Designing a nanobody against an 8-oxo-dGTP diphosphatase

The target is an 8-oxo-dGTP diphosphatase from Capsulimonas, or possibly one domain of it. The site combines nonpolar strand residues with aromatic and charged loops and part of a helix.

Target: MNIAIAIIKHPKDDRILIAQRKADVHLANFWEFPGGKCHPGETLRQAVRRETREEVGLEIDILEEWNSITHDYPGRTVTLFPFLCRALSDDARPLGNGKVAWVTVAELPNYEFPEANAPLIRRLLRSTVLTAAAV

Starting nanobody: QVQLQESGGGLVQAGGSLRLSCAASGRTDGIFRMGWYRQAPGKERELVATITRDGRTNYADSVRGRFTIARDNAKNTVYLQMNSLNPEDTAVYYCNAIQDDPSGLGVEDYWGQGTQVTVSS

Structure prediction before any mutation:
Amino acid sequence: MNIAIAIIKHPKDDRILIAQRKADVHLANFWEFPGGKCHPGETLRQAVRRETREEVGLEIDILEEWNSITHDYPGRTVTLFPFLCRALSDDARPLGNGKVAWVTVAELPNYEFPEANAPLIRRLLRSTVLTAAAV
Amino acid sequence: QVQLQESGGGLVQAGGSLRLSCAASGRTDGIFRMGWYRQAPGKERELVATITRDGRTNYADSVRGRFTIARDNAKNTVYLQMNSLNPEDTAVYYCNAIQDDPSGLGVEDYWGQGTQVTVSS
Repeated sequence: MNIAIAIIKHPKDDRILIAQRKADVHLANFWEFPGGKCHPGETLRQAVRRETREEVGLEIDILEEWNSITHDYPGRTVTLFPFLCRALSDDARPLGNGKVAWVTVAELPNYEFPEANAPLIRRLLRSTVLTAAAV
Repeated sequence: QVQLQESGGGLVQAGGSLRLSCAASGRTDGIFRMGWYRQAPGKERELVATITRDGRTNYADSVRGRFTIARDNAKNTVYLQMNSLNPEDTAVYYCNAIQDDPSGLGVEDYWGQGTQVTVSS
């Protein structure tokens, strides 16, 4: 299963967008990046744009595609295809989730993410592209 | 899907102990956190304790030092050892499990039916 995932930078700085499922007490600190599967005939780049519009209501510029991350479950394989993007505006809306937030990469350890995202979180914490863009 | 089955609840005198168990069945791969919540009559459900697959624990302040959460990953089972019980611990105790959704982009949670714990004075 191939999954497009959006790493969306704020229009004016290096904060990135995270989204949360509709919150209750036990899930209040679980967060996600926008993304999903391709529709039939859709490229991964088309999917990341569509999912971003549907989930958070933003238009994006795709800056680069990062190396994929594969996670093997019994009976299936999931491959995440991360796209570094910049939002054209900062008015993110929680259209498919409970809330959205613009956070710095340094703040990411304060939030919890699905286990399959751990390699992506580690890459973000080491990324000079996000820190270089801040400078 | 994941099903959770609690056991070990019951009536106990103040100062006593109980051990709760919760077994997960079904599609259990990807469960990375399990825990216990409780709900007393007229109150909202509150966290009691959580444990991750790698053994990191978190406890509510009201139970710290009295309750111990443990996990057997091979059996997909979580346990709650409850010591020094007092009447304020009386509640329905719910098992919870958190798992990656099929895409790996989000999480799903599952709840047991609950088990009653009653602490008499």

All structures and outcomes here are computed, and none has been checked by experiment. Numbering is sequential along each chain, not an antibody scheme. Mutations are always in the nanobody, and each round starts from the best design so far, the baseline.

Round 1. What does R53Y/N96H/L105M/E108Y do?

Result: Predicted binding is far weaker. No reliable pose emerges. In CDR2, R53 had a salt bridge to target E115, which tyrosine cannot form, while CDR3's L105 lay against target I3, I5 and G35. Either change could matter.

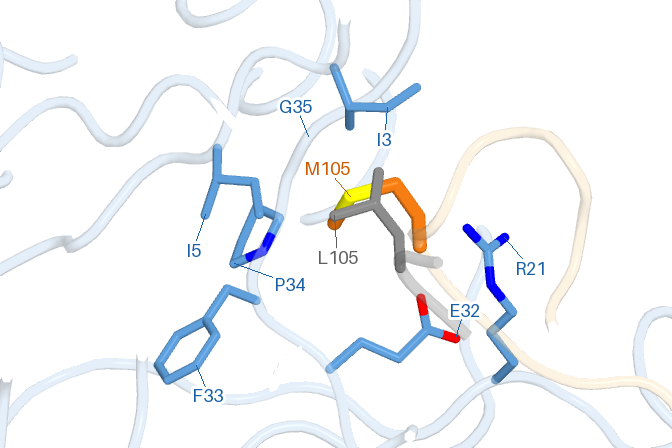
L105M near target I3, I5 and G35, with the old side chain gray, the new one orange and target residues blue. Each close-up shows one of several predicted models, with close polar atoms joined by dashes; the text counts only contacts that most of the models share.

Round 2. How does L105D fare alone?

Result: It scores far below the baseline. The model cannot place the binder with confidence. Aspartate brings a charge to where leucine met the target's I3 and I5, probably a poor match for those greasy side chains.

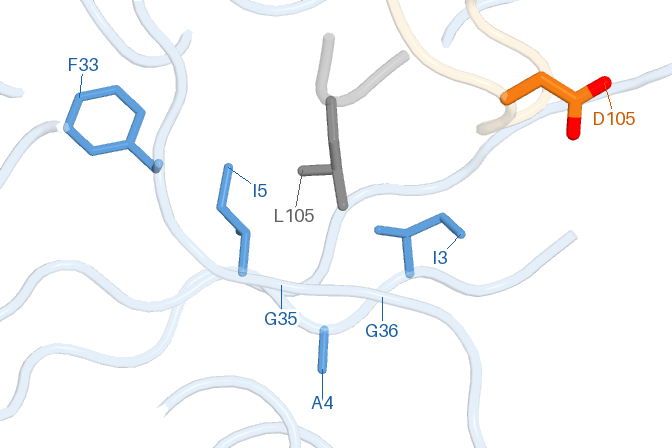
L105D laid onto the earlier pose, near target I3, I5 and G35.

Round 3. What about D29R/S103P?

Result: Predicted affinity is much lower. The docking becomes uncertain. CDR1's D29 rested on target P74, and CDR3's S103 on target I3. Arginine might be repelled by the target's nearby R76, and proline restricts the backbone, but neither effect is isolated.

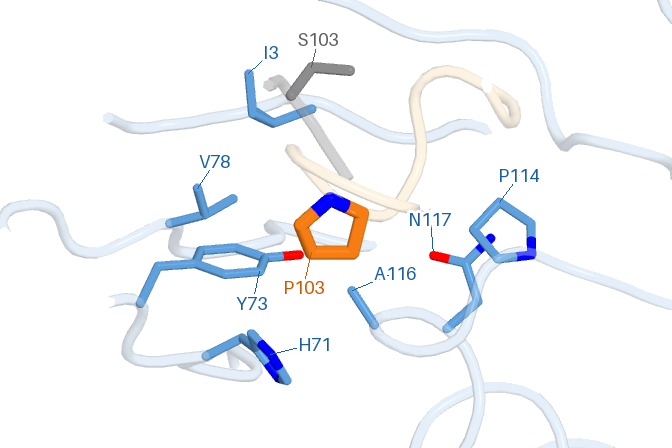
S103P laid onto the earlier pose, near target I3, Y73 and V78.

Round 4. Where does D29P/F32R/P102A/G104Y land?

Result: Far below the baseline. No dependable complex is modelled. Among several changes, CDR1 trades the F32 ring, which lay on target F30 and E115, for a charge, and tiny G104 becomes bulky beside target P114 and A116.

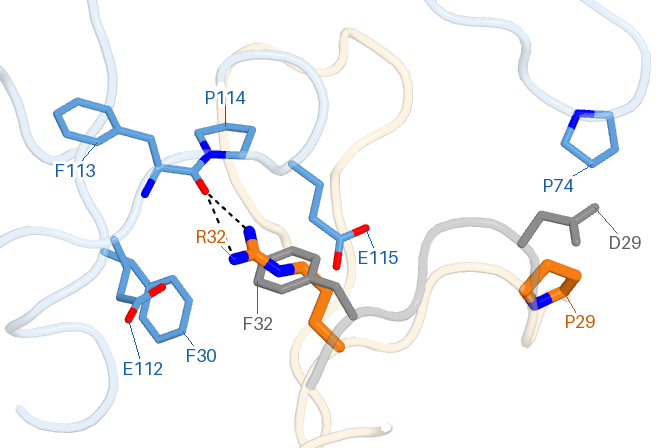
F32R and D29P with target F30, P74 and E115.

Round 5. What comes of N96S/D100E/S103F/G104S?

Result: Predicted binding is much weaker. The pose is unresolved. CDR3's D100 had hydrogen bonds to target Y73 and the backbone of E115 and A116. Longer glutamate may not fit that geometry, though the other mutations could be responsible.

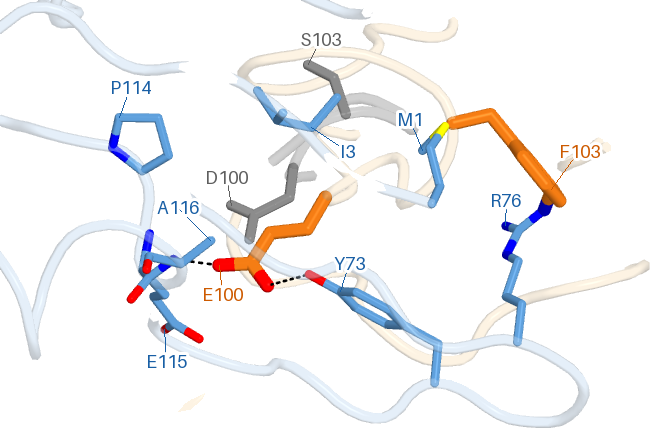
D100E and S103F with target I3, Y73, E115 and A116.

Round 6. What does P102G do alone?

Result: The variant scores far below the baseline. Its placement is unreliable. CDR3's P102 hydrogen-bonded to target R76 through its backbone. Glycine could do that too, so the likelier problem is a loop made too flexible.

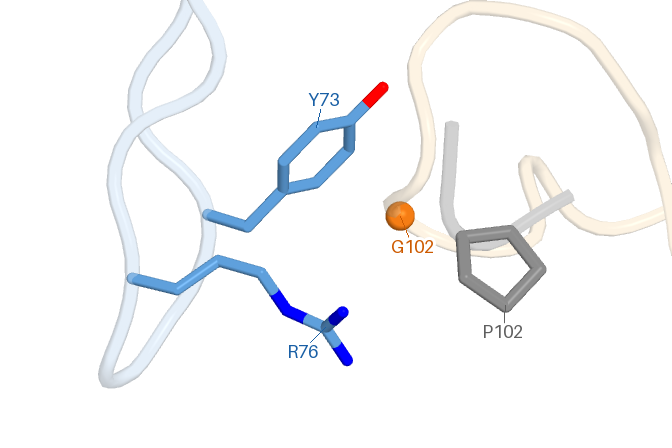
P102G with target Y73 and R76.

Round 7. How does F32Y/G104A fare?

Result: Predicted affinity falls sharply. No convincing pose remains. One mutation adds a hydroxyl to the ring beside target F30, the other a methyl near target P114 and A116. The contacts do not explain so large a drop.

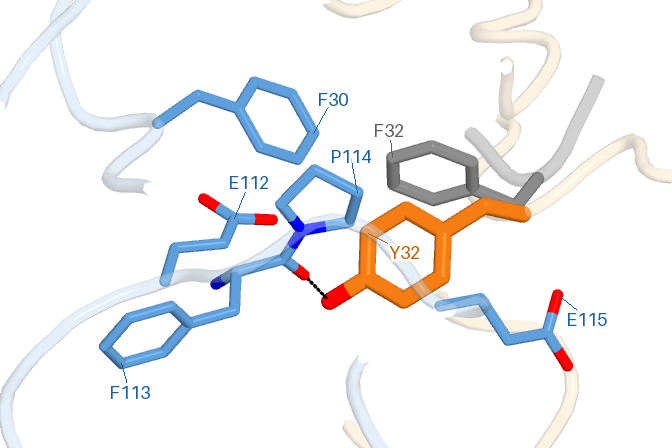
F32Y with target F30 and E115.

Round 8. What about D109G?

Result: Predicted binding is stronger. CDR3's D109 hydrogen-bonded to target H26 and leaned on H26 and L27. Glycine only grazes L27, while the binder's framework R45 now meets H26. Removing the side chain may let this edge settle more comfortably. D109G joins the baseline.

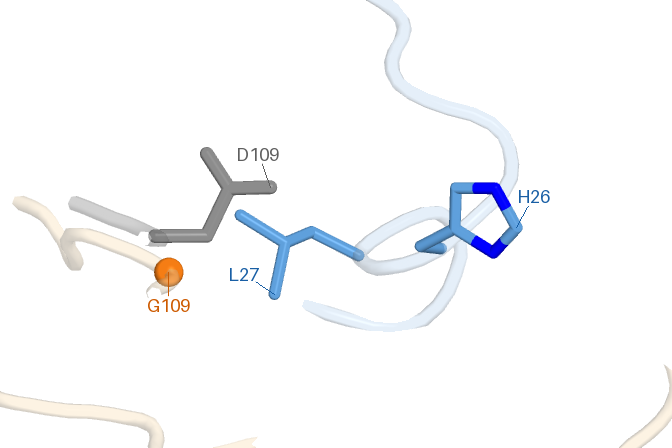
D109G with target H26 and L27.

Round 9. What comes of R33F/S103A/L105Y/E108W?

Result: It scores far below the baseline. The model finds no trustworthy arrangement. Phenylalanine cannot keep the salt bridge from CDR1's R33 to target E112, and tyrosine may crowd the leucine's spot by target I3 and I5.

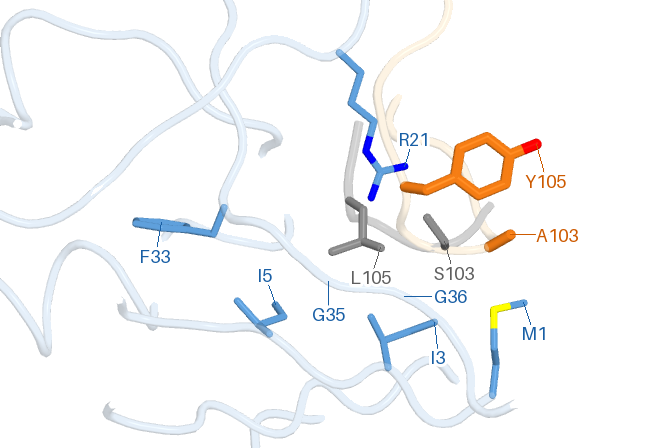
L105Y and S103A laid onto the earlier pose, near target I3, I5 and G35.

Round 10. How does G104Y/V107F fare?

Result: Predicted affinity is far lower. The binder has no clear position. V107 sat against target L27, F30 and P114, and G104 brushed target P114, A116 and N117. Two added rings may be more than this part of CDR3 can accommodate.

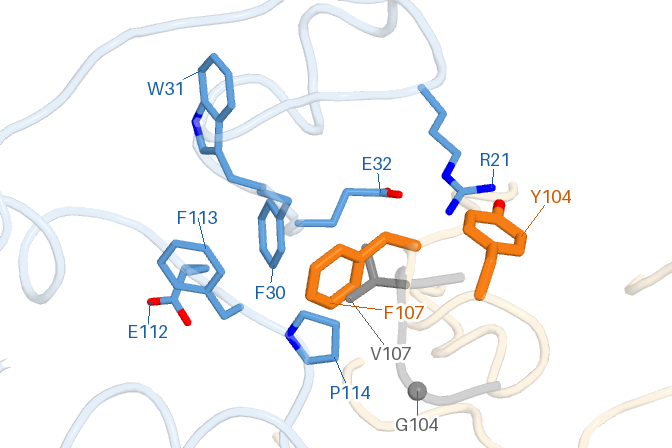
V107F and G104Y with target R21, F30 and P114.

Round 11. What does P102E/S103T do?

Result: The pair scores above the baseline. E102 keeps the backbone hydrogen bond to target R76 and adds a salt bridge to target K37. T103 stays on target I3, and the binder's D100 gains contact with A116. An acid plausibly suits these basic neighbors, although threonine may contribute too. Both are carried forward.

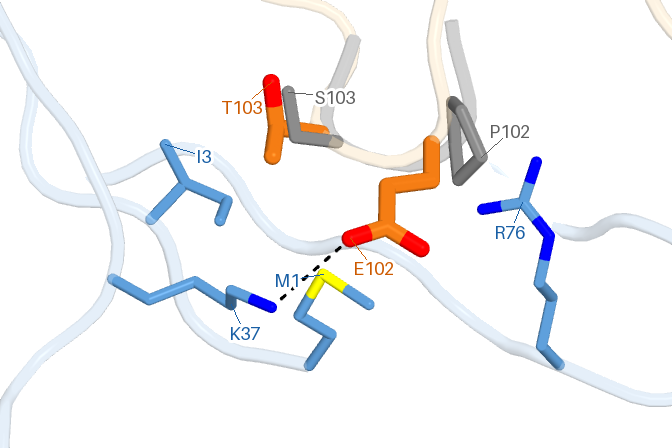
P102E and S103T with target I3, K37 and R76.

Round 12. What about F32Y/G106E?

Result: Predicted binding is weaker. Y32 stays on target F30 but loses E115. In CDR3, E106 forms a salt bridge with target R21 yet sits close to the target's acidic E32. The binder's D100 and V107 gain hydrogen bonds, so repulsion or lost packing may outweigh the additions. The baseline stands.

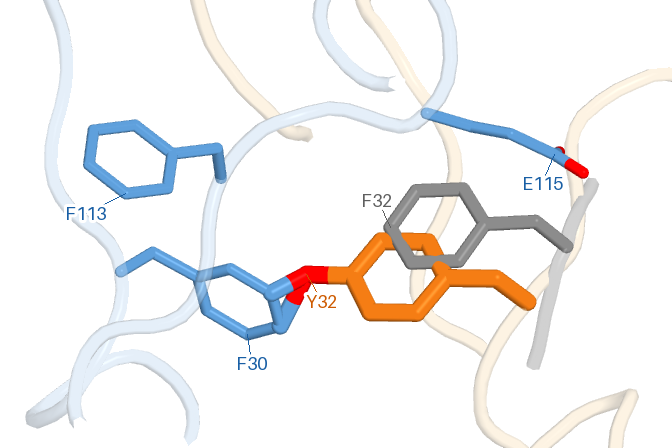
F32Y with target F30, F113 and E115.

Round 13. Where does D54R/D101S/G104P/G106S land?

Result: Above the baseline. Where glycine made only glancing contact, P104 nestles against target V78, L80 and A116, and S106 now rests on target E32. Neither R54 in CDR2 nor S101 touches the target steadily. Filling a nonpolar patch and stiffening CDR3 are plausible benefits, but no mutation can be credited alone. All four are kept.

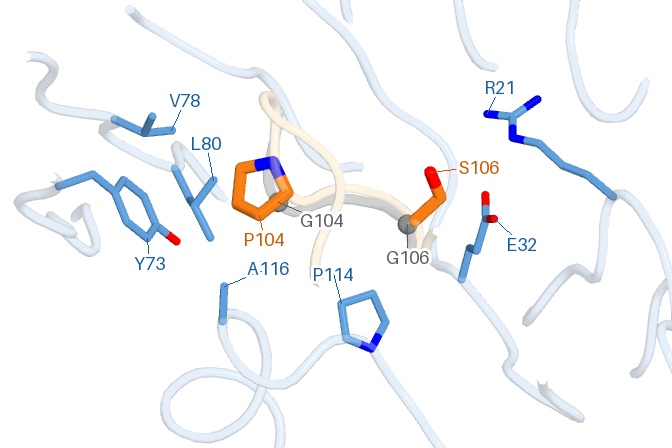
G104P and G106S with target E32, V78, L80 and A116.

Round 14. What comes of F32L/I98L/D100Y/L105M?

Result: Predicted affinity drops steeply. The pose is again uncertain. Tyrosine removes the D100 carboxylate from beside the backbone of target E115 and A116. The other swaps stay nonpolar but reshape side chains that met target F30, L27, I3 and I5.

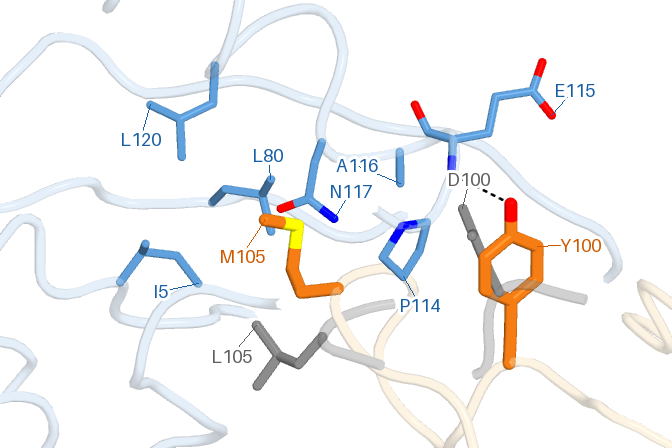
L105M and D100Y with target I5, E115 and A116.

Round 15. How does I98Y/E102G/L105T/G109S fare?

Result: It scores far below the baseline. No credible docking is found. Glycine at 102 echoes round 6, threonine offers target I3 and I5 less nonpolar surface, and tyrosine may be too large for I98's place against target L27 and F30.

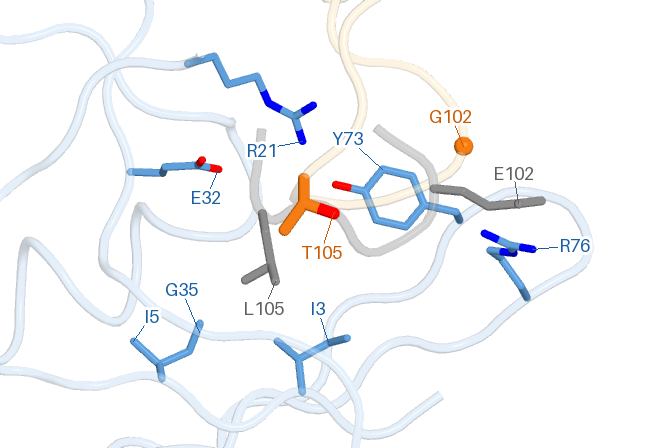
L105T and E102G with target I3, I5 and R76.

Round 16. What does F32R/R33L/E102V/S106R do?

Result: Predicted binding is far weaker. The model settles on no firm pose. Both CDR1 residues on target F30 change, and leucine cannot form the salt bridge to target E112. Arginine at 106 could also be repelled by target R21.

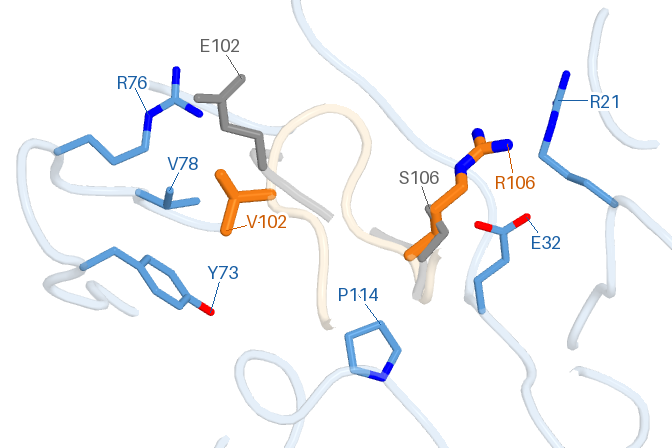
E102V and S106R with target R21, E32 and R76.

Round 17. What about E102P/T103P/P104G/L105V?

Result: Predicted affinity is much lower. The binder shifts, and P103 now lies on target I5, L80 and N117. G104 gives up the V78, L80 and A116 patch, V105 leaves I3 and I5 for M1, and the binder's D29 loses a salt bridge to target R76. The rearranged loop apparently fits less well.

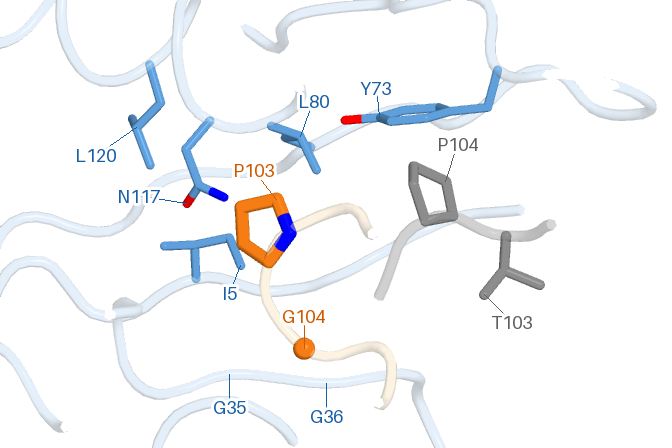
T103P and P104G, with the old binder laid onto the new pose, near target I5, L80 and N117.

The best design comes from round 13 and carries D54R/D101S/P102E/S103T/G104P/G106S/D109G. Its predicted binding is far stronger than the start's, with moderate confidence in the interface.

Final nanobody: QVQLQESGGGLVQAGGSLRLSCAASGRTDGIFRMGWYRQAPGKERELVATITRRGRTNYADSVRGRFTIARDNAKNTVYLQMNSLNPEDTAVYYCNAIQDSETPLSVEGYWGQGTQVTVSS

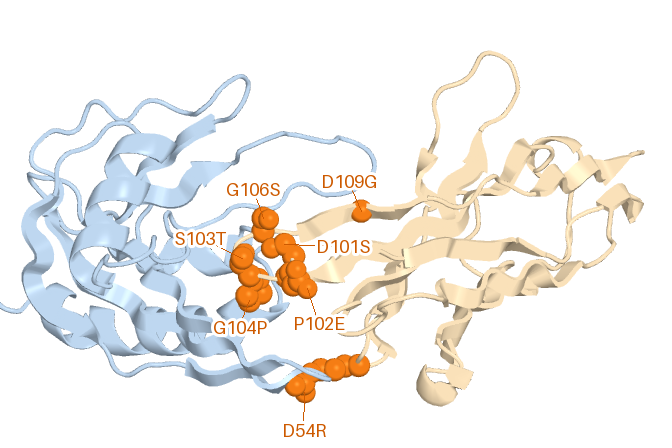
The final complex, target pale blue and binder pale orange, with side chains that differ from the start as orange spheres.

For this target, the predictions favor a CDR3 that covers nonpolar patches with compact side chains: L105 on target I3 and I5, P104 on V78, L80 and A116, and I98 and V107 around F30. The binder's F32 also covers F30, while framework Y37 and W111 meet target H26.

They also favor matched polar partners. The binder's D100 bonds to the backbone of target E115 and A116, and its D29, R33 and R53 pair with target R76, E112 and E115 respectively. E102 lies against target R76, though its salt bridge to K37 does not persist in the final model. Small polar residues suit 103 and 106, and glycine is preferred over aspartate at 109.

The clearest things to avoid, by these predictions, are aspartate at 105 and glycine at 102, each costly alone. Added aromatic bulk in CDR3, charge at 106 and replacements for F32 also look unfavorable, but appear only alongside other mutations.